# A minibinder against a Bacteroidales immunity protein 40 domain

The starting design is a 69-residue minibinder that lays two helices and a β-strand against an immunity protein 40 domain-containing protein from Bacteroidales. Every structure and every effect on binding described here is a computational prediction, not a measurement.

Target sequence: MEIEKAIKETGINRYYSLKDLYGYENDTFVFPKEEAIKIINFLREDFFPVTGLSLWILNGNDCKVGCAWWHCDEIENENPYSHLKRSCDTAIKYIEDITDDSQKDNFLWEIDFSRMKA

Starting binder: MTIEKIKKVFEELYERKKEVNPQTAKLMKEAFDEIIEMIKNGEPIEVKASAEEGGQSLNLFLIPASQLQ

Modelled complex:
């Protein structure tokens, strides 16, 4: 499943292409706080655990890697639905913990996800 | 938290990111090396890091105070 489907189904209007901003060979999309949370909620409902988050900081038209990273591994013997819920809920919590109100529009989130096993 | 512990957590995050998005992983490493130099030079950096054995979660937050409001 491609992130473009999540963008389309959630109807979010604000997101950024790293192909456009940084010349990535393959496109990667980054989202402000509110939009990132909507994407993650869609991923949870569609059975895609969130495996990683990477911060980008927008300053005017310039976008740079921020040094904030999060990853969620599977736990040995964890139920796949428990992993799905845990990964998505803790990803949202990390975004909320890191992104102050003053930064909600300039902290942009790269979201990694996988297909749920089972 | 020591620079050695920060580097250890970073290496684990970096290896996982390389498997998913090598372009971001490359920039991630470049940014990390720069932040480490800033820390060594005494620049104010807000630092948070954690890692849990058993593969639960890993995170780092290393943002210069000048980028926070």
């Amino acid at each position: 499943m491609e992130i473009e489907k999540a963008i389309k189904e959630t109807g979010i209007n604000r997101y950024y292409s790293l192909k456009d901003l940084y010349g990535y060979e393959n496109d990667t999309f980054v989202f402000p706080k509110e939009e990132a949370i909507k994407i993650i909620n869609f991923l949870r409902e569609d059975f895609f655990p969130v495996t990683g988050l990477s911060l980008w900081i927008l300053n005017g038209n310039d976008c740079k890697v921020g040094c904030a990273w999060w990853h969620c591994d599977e736990i040995e013997n964890e139920n796949p639905y428990s992993h799905l819920k845990r990964s998505c809920d803790t990803a949202i919590k990390y975004i909320e913990d890191i992104t102050d109100d003053s930064q909600k529009d300039n902290f942009l989130w790269e979201i990694d996800f996988s297909r749920m096993k089972a | 938290m020591t620079i050695e512990k920060i580097k250890k957590v970073f290496e684990e995050l970096y290896e996982r990111k390389k498997e998913v998005n090598p372009q971001t992983a490359k920039l991630m490493k470049e940014a990390f090396d720069e932040i480490i130099e800033m820390i060594k030079n005494g620049e104010p950096i807000e630092v948070k890091a954690s890692a849990e054995e058993g593969g639960q979660s890993l995170n780092l937050f290393l943002i210069p105070a000048s980028q926070l409001q």

The binder's second strand pairs with a target strand through backbone hydrogen bonds: binder Q56, L58, L60 and L62 lie opposite target D73, H71, W69 and C67, respectively. The target's W69 is also surrounded by side chains from both binder helices, F10, L13, M28 and F32.

Further along, binder L27 rests against the target's Y22, Y24, W56 and V65. The remaining patch is largely polar. Binder K17 forms salt bridges with target E110 and D112, binder R16 forms one with target D73, and binder N21 and T24 hydrogen-bond to target E110.

Each variant carries one substitution and is compared with the reference, meaning the best design up to that point.

## The start of the paired strand

Carrying G55I, the binder is predicted to bind better than the starting design, and this variant becomes the reference. The glycine, at the beginning of the second strand, only grazes the target's D73 and E74. Isoleucine settles against the target's W70, C72 and T90.

The pose moves too, with the strand sliding by two residues. Binder G54 takes over the backbone pairing with target D73, Q56 leaves target I75 and pairs with H71, and L58 and L60 now face target W69 and C67. Binder R16 also gains a hydrogen bond to H71. Isoleucine offers nonpolar surface and favors strand geometry, so it plausibly anchors this new register, although its own contacts cannot be separated from the wider rearrangement.

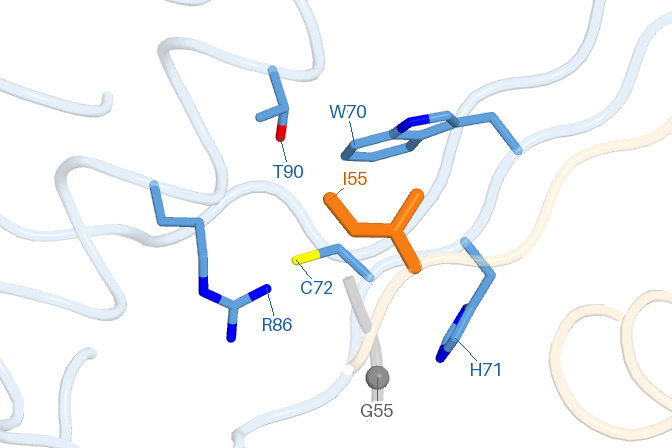
G55I near target W70, C72 and T90, with the old binder laid onto the new pose, the old residue gray, the new one orange and target residues blue. Here and below, any dashes link polar atoms that lie close in one sampled model; the text follows the consensus of the predictions, so the two can differ.

## The second helix and the loop before the strand

Introducing L27I leaves the predicted affinity about where it is, so the reference stands. In the second helix, isoleucine reaches the same target residues as leucine: Y22, Y24, W56 and V65. Nearby, binder Q23 loses its hydrogen bond to the backbone of target E25. This aromatic patch seems indifferent to where the side chain branches.

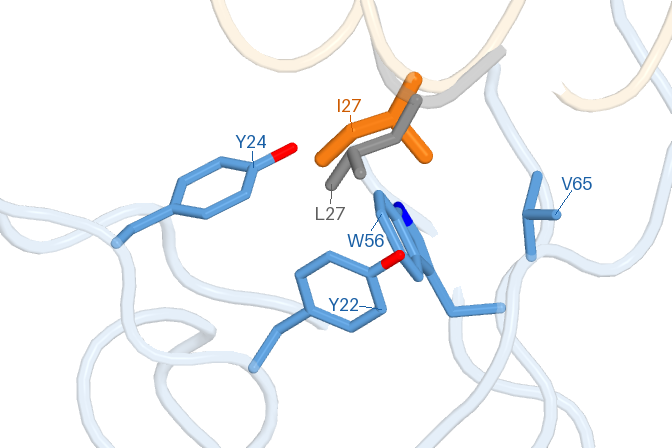
L27I beside target Y22, Y24, W56 and V65.

Set against the reference, the E53D variant is modeled as an equivalent binder and is not kept. Glutamate, in the loop leading into the strand, only brushes the target's I75 and R86. With aspartate, the backbone hydrogen-bonds to R86. The charge is unchanged, and the added bond brings no evident benefit.

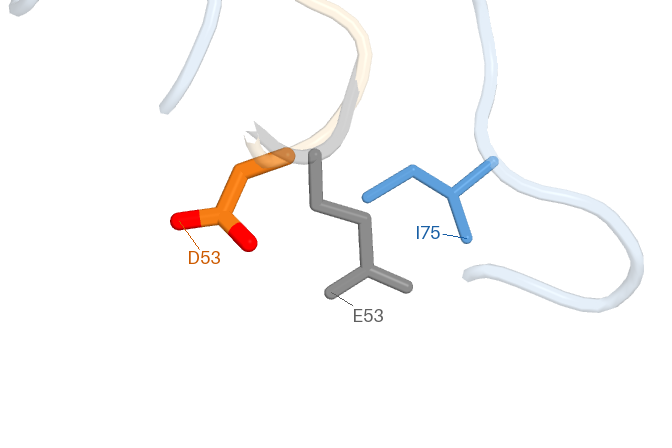
E53D near target I75.

Modeling suggests that the binder retains its affinity with L27M, and leucine stays. Methionine keeps the contacts with target Y22, Y24 and W56 but lets go of V65. A flexible, nonpolar side chain suits aromatic neighbors, and the V65 contact appears dispensable here.

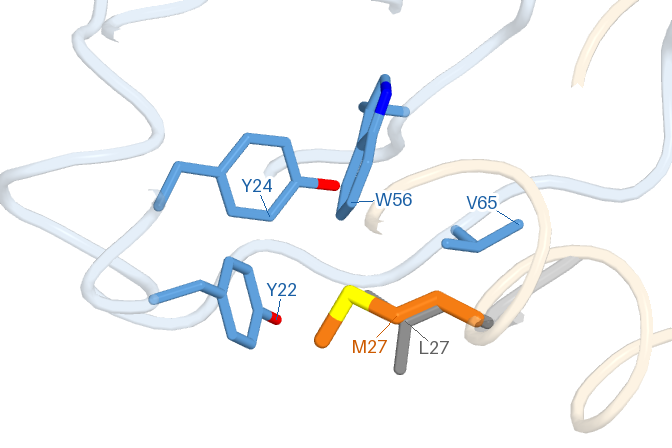
L27M with target Y22, Y24, W56 and V65.

For the L27K variant, predicted affinity declines sharply, and the substitution is dropped. Lysine still reaches target Y22, Y24, W56 and V65, so its own contacts do not explain the loss. The larger change is at the strand, which slips back to its starting register. Binder Q56 and L58 pair again with target D73 and H71, while I55 comes away from W70 and C72. The loss probably reflects that slip, though how a substitution in the helix provokes it is unclear.

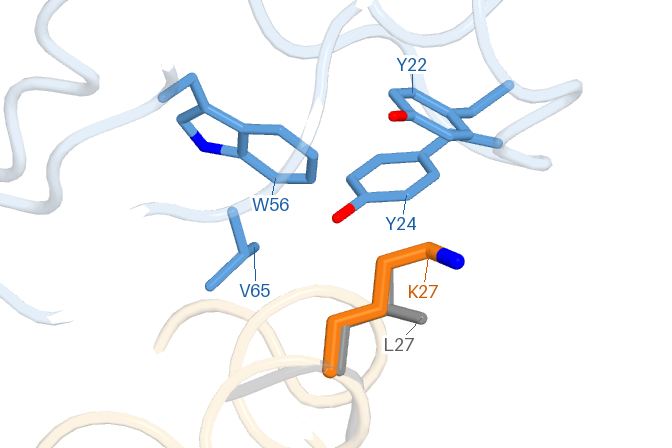
L27K among target Y22, Y24, W56 and V65.

## Around the target's W69 and C67

Carrying F10Y, the binder is expected to bind worse than the reference, so phenylalanine stays. Both rings lie against the target's W69 from the first helix. Again the strand returns to its starting register: binder I55 loses target W70, and R16 loses its hydrogen bond to H71. The extra hydroxyl may sit poorly in these nonpolar surroundings, and the new register may be easily upset.

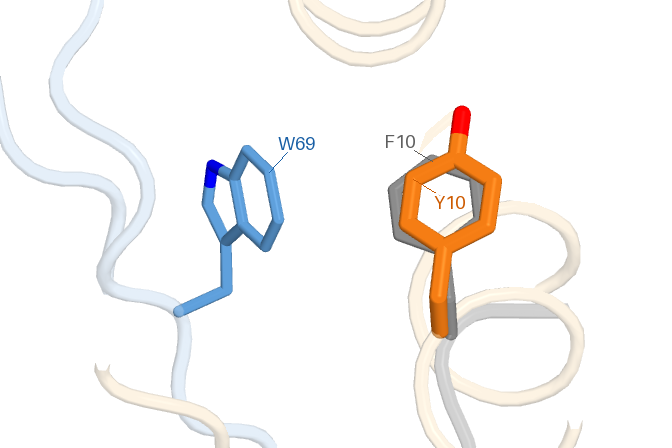
F10Y next to target W69.

Introducing L60A raises the predicted affinity, and this variant becomes the reference, now carrying G55I/L60A. Leucine both pairs its backbone with the target's C67 and leans its side chain on it. Alanine keeps only the backbone pairing. Around it, binder A31 and I35 gain contact with target W69 as F32 loses it. The hydrogen bond to target Y94 passes from binder N59, which leaves that ring, to the backbone of L58.

A smaller residue may let the second helix settle more comfortably around the tryptophan. It may also make the starting register less attractive, since that arrangement uses L60 to cover W69.

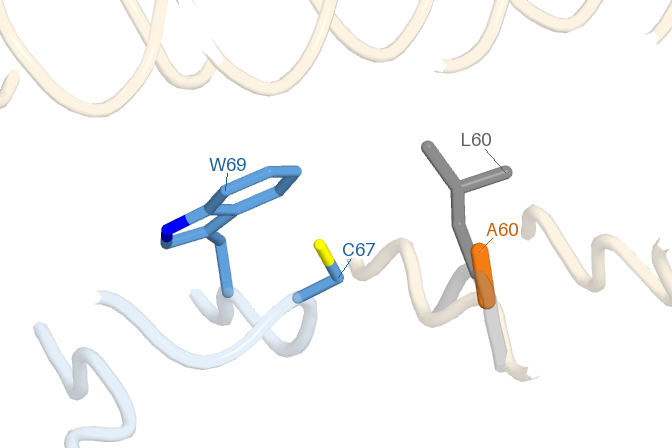
L60A beside target C67 and W69.

The I35V variant, set against this reference, is predicted to be an equivalent binder and is not carried forward. One carbon shorter, this second-helix side chain still touches the target's C67 but no longer reaches W69. Binder E53 also loses a backbone hydrogen bond to target R86. The tryptophan has other neighbors, which may be why this trimming costs little.

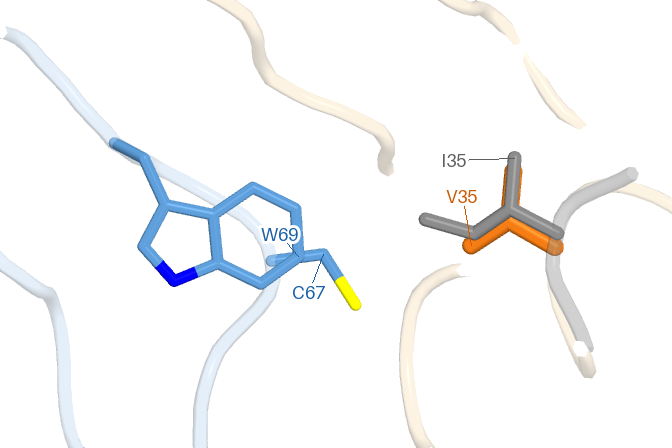
I35V near target C67 and W69.

In the model, the binder loses a great deal of affinity with L58K, which is discarded. Leucine, in the middle of the strand, pairs with the backbone of target W69, covers its side chain and makes a backbone hydrogen bond to target Y94. Lysine instead pairs with and rests against target H71, its position in the starting register.

The pose shifts, and the backbone bonds from binder G54 to target D73 and from E53 to R86 disappear. Binder T24 trades a hydrogen bond to target Y24 for contact with W56, and F32 returns to W69. The likely cause is that a charged group is poorly accommodated in the nonpolar cluster around the tryptophan.

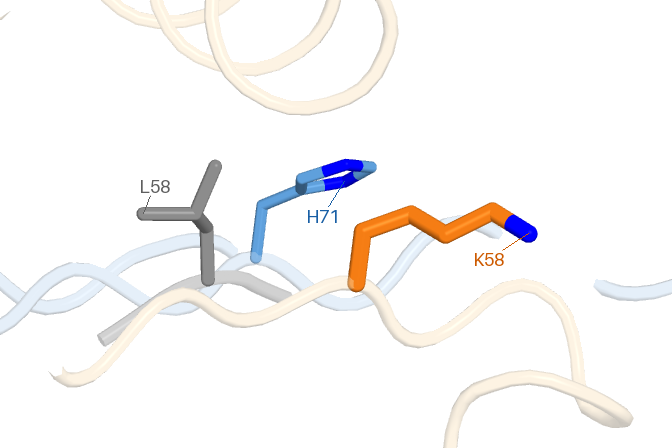
L58K by target H71, with the old binder laid onto the new pose.

## Around the target's H71 and D73

For the Q56A variant, predicted affinity holds steady, and the reference is unchanged. Glutamine contributes backbone pairing with the target's H71, which alanine provides equally well. Binder E12 comes close to the like-charged target D73, without an apparent penalty.

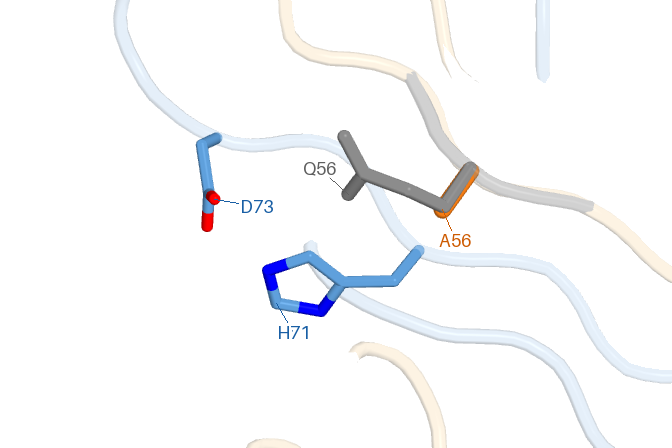
Q56A near target H71 and D73.

Carrying R16H, the binder is predicted to bind much like the reference, which keeps its arginine. From the first helix, arginine rests on and hydrogen-bonds to the target's H71 and forms a salt bridge with D73. Histidine preserves both interactions with H71 and gives up the salt bridge, while touching target T51 and hydrogen-bonding to D112. Either the new contacts compensate or the salt bridge is worth little.

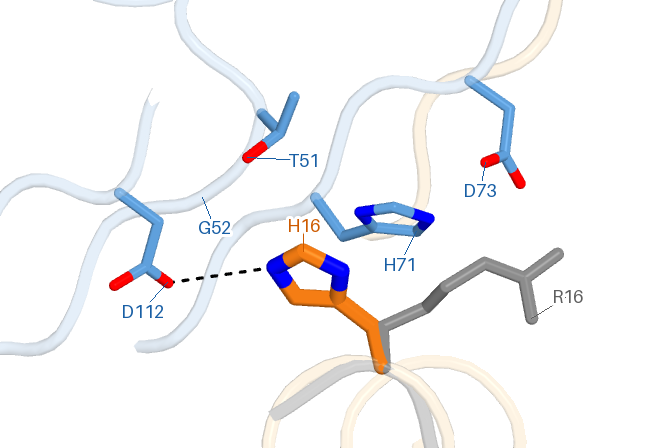
R16H among target T51, H71, D73 and D112.

## The two faces of the paired strand

Introducing S57Q maintains the computed affinity, and serine stays. Both residues lie against the target's W70 and Y94, on the same face of the strand as binder I55. Neighboring Q56 gains a hydrogen bond to target D73. There is evidently room for a longer polar side chain, but no clear reward for it.

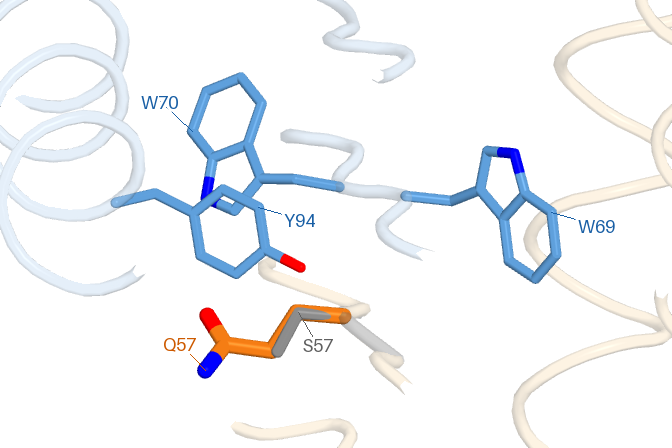
S57Q with target W69, W70 and Y94.

Set against the reference, the A60W variant is predicted to be a far weaker binder, and alanine is retained. Alanine pairs its backbone with the target's C67, whereas tryptophan loses that pairing and only skims target Y94. The pose shifts, separating binder G54 from target D73, I55 from W70, and I35 from C67. New contacts from binder K17 to target D112 and from F32 to W69 do not make up for it.

The indole probably cannot fit with the strand in place. Alanine, leucine and tryptophan rank in that order here, which suggests that space is limited.

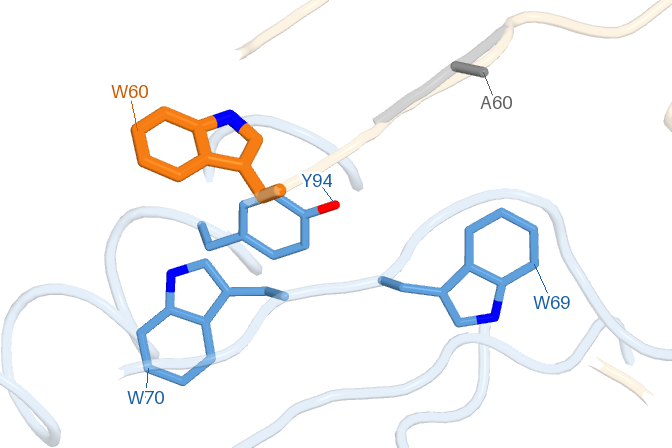
A60W near target W69, W70 and Y94, with the old binder laid onto the new pose.

Modeling indicates that affinity is retained with N59W, which is not adopted. Tryptophan touches the target's A68 and I98, just as asparagine does. Adjacent strand residues point in opposite directions, which probably explains why a ring that is disruptive at binder position 60 is accepted at 59. It finds no new partner, however.

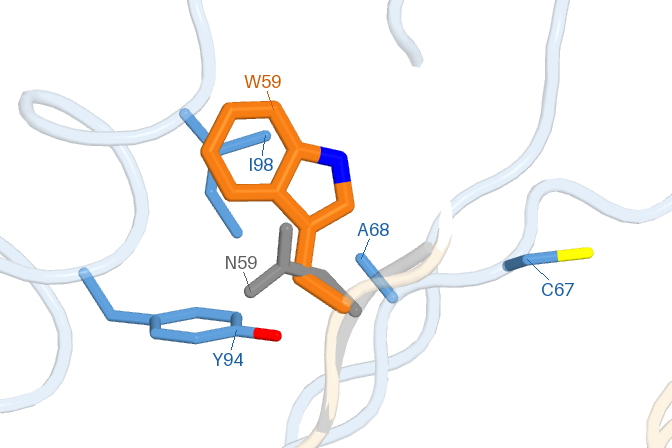
N59W beside target A68, Y94 and I98.

For the L58F variant, the expected affinity is essentially unchanged, so leucine remains. Phenylalanine keeps the backbone bonds to target W69 and Y94 and covers the W69 side chain. Binder F32 regains contact with that tryptophan while I35 loses it. Alongside the lysine result, this suggests that nonpolar character matters more here than exact shape.

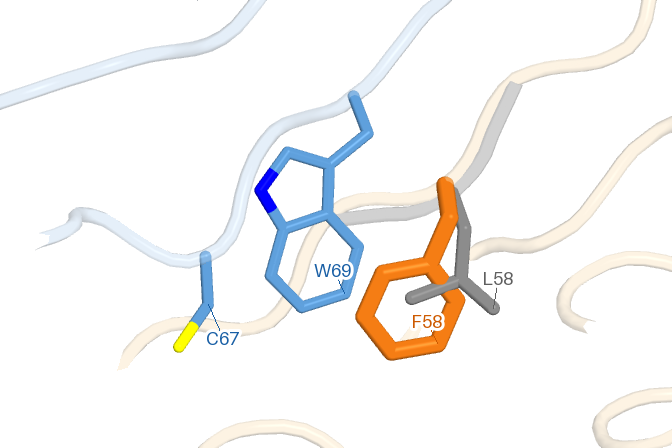
L58F with target C67 and W69.

## Binder positions 27 and 56

Carrying L27K, this time on the G55I/L60A background, the binder is predicted to bind about as well as the reference, which stands. Lysine keeps leucine's contacts with target Y22, W56 and V65 but loses Y24, and the strand holds its register.

The same substitution carries a large predicted cost when position 60 is leucine, so the patch cannot simply be intolerant of charge. Lysine's methylene groups can lie along aromatic rings, and L60A may steady the strand enough to withstand a disturbance elsewhere.

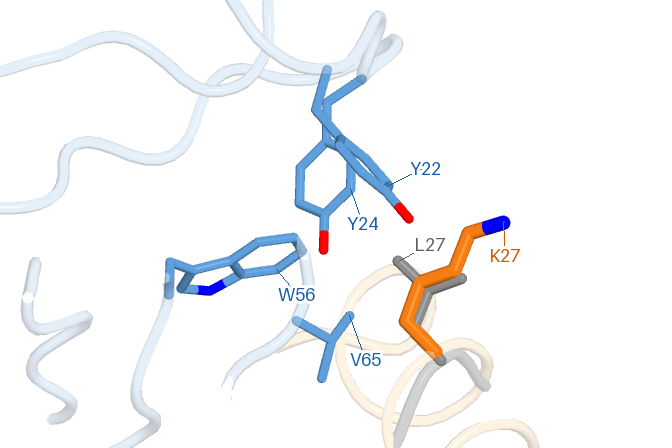
L27K on the G55I/L60A background, with target Y22, Y24, W56 and V65.

Introducing Q56H leaves the modeled affinity about the same, and glutamine stays. Histidine makes the same backbone pairing with the target's H71. With glutamine, alanine and histidine all comparable, this position appears to work through its main chain.

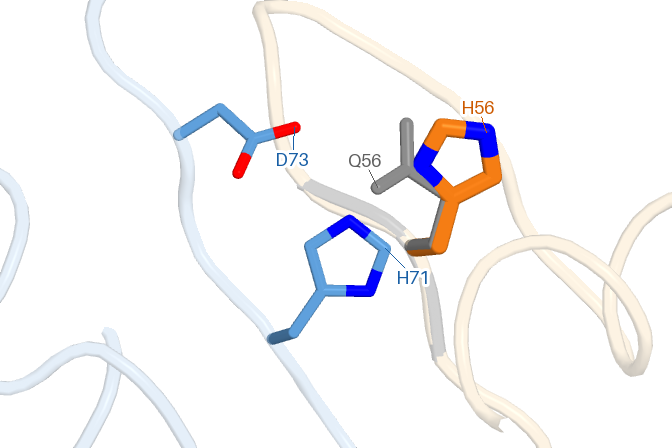
Q56H near target H71 and D73.

## What this target wants from a binder

The best design is G55I/L60A, predicted to bind far better than the starting design and with a confidently modeled interface.

Final binder: MTIEKIKKVFEELYERKKEVNPQTAKLMKEAFDEIIEMIKNGEPIEVKASAEEGIQSLNAFLIPASQLQ

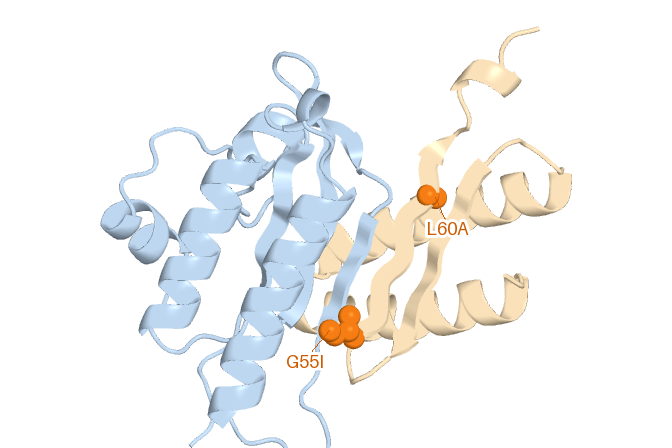
The final complex, with the target pale blue, the binder pale orange and the side chains that differ from the start shown as orange spheres.

Above all, the predictions favor a strand held in one register, with binder G54, Q56, L58 and A60 paired to target D73, H71, W69 and C67. They favor a hydrophobic anchor such as isoleucine at binder position 55, against target W70, C72 and T90. Position 58 takes leucine or phenylalanine against target W69, and position 60 does best with a small residue.

The helices complete the nonpolar cover of target W69, with phenylalanine preferred to tyrosine at binder position 10. Leucine, isoleucine and methionine all serve at position 27, while lysine depends on the background. The polar contacts of binder K17, N21 and T24 with target E110 persist, but those positions are never varied, so their worth is untested. Positions 16, 35, 53, 56, 57 and 59 accept the substitutions tried without a predicted gain.

The changes to avoid are lysine at 58, a bulky ring at 60 and a hydroxyl on the ring at 10. Every predicted loss comes with disturbed strand pairing, even when the substitution lies in a helix, so the register is worth checking after any change.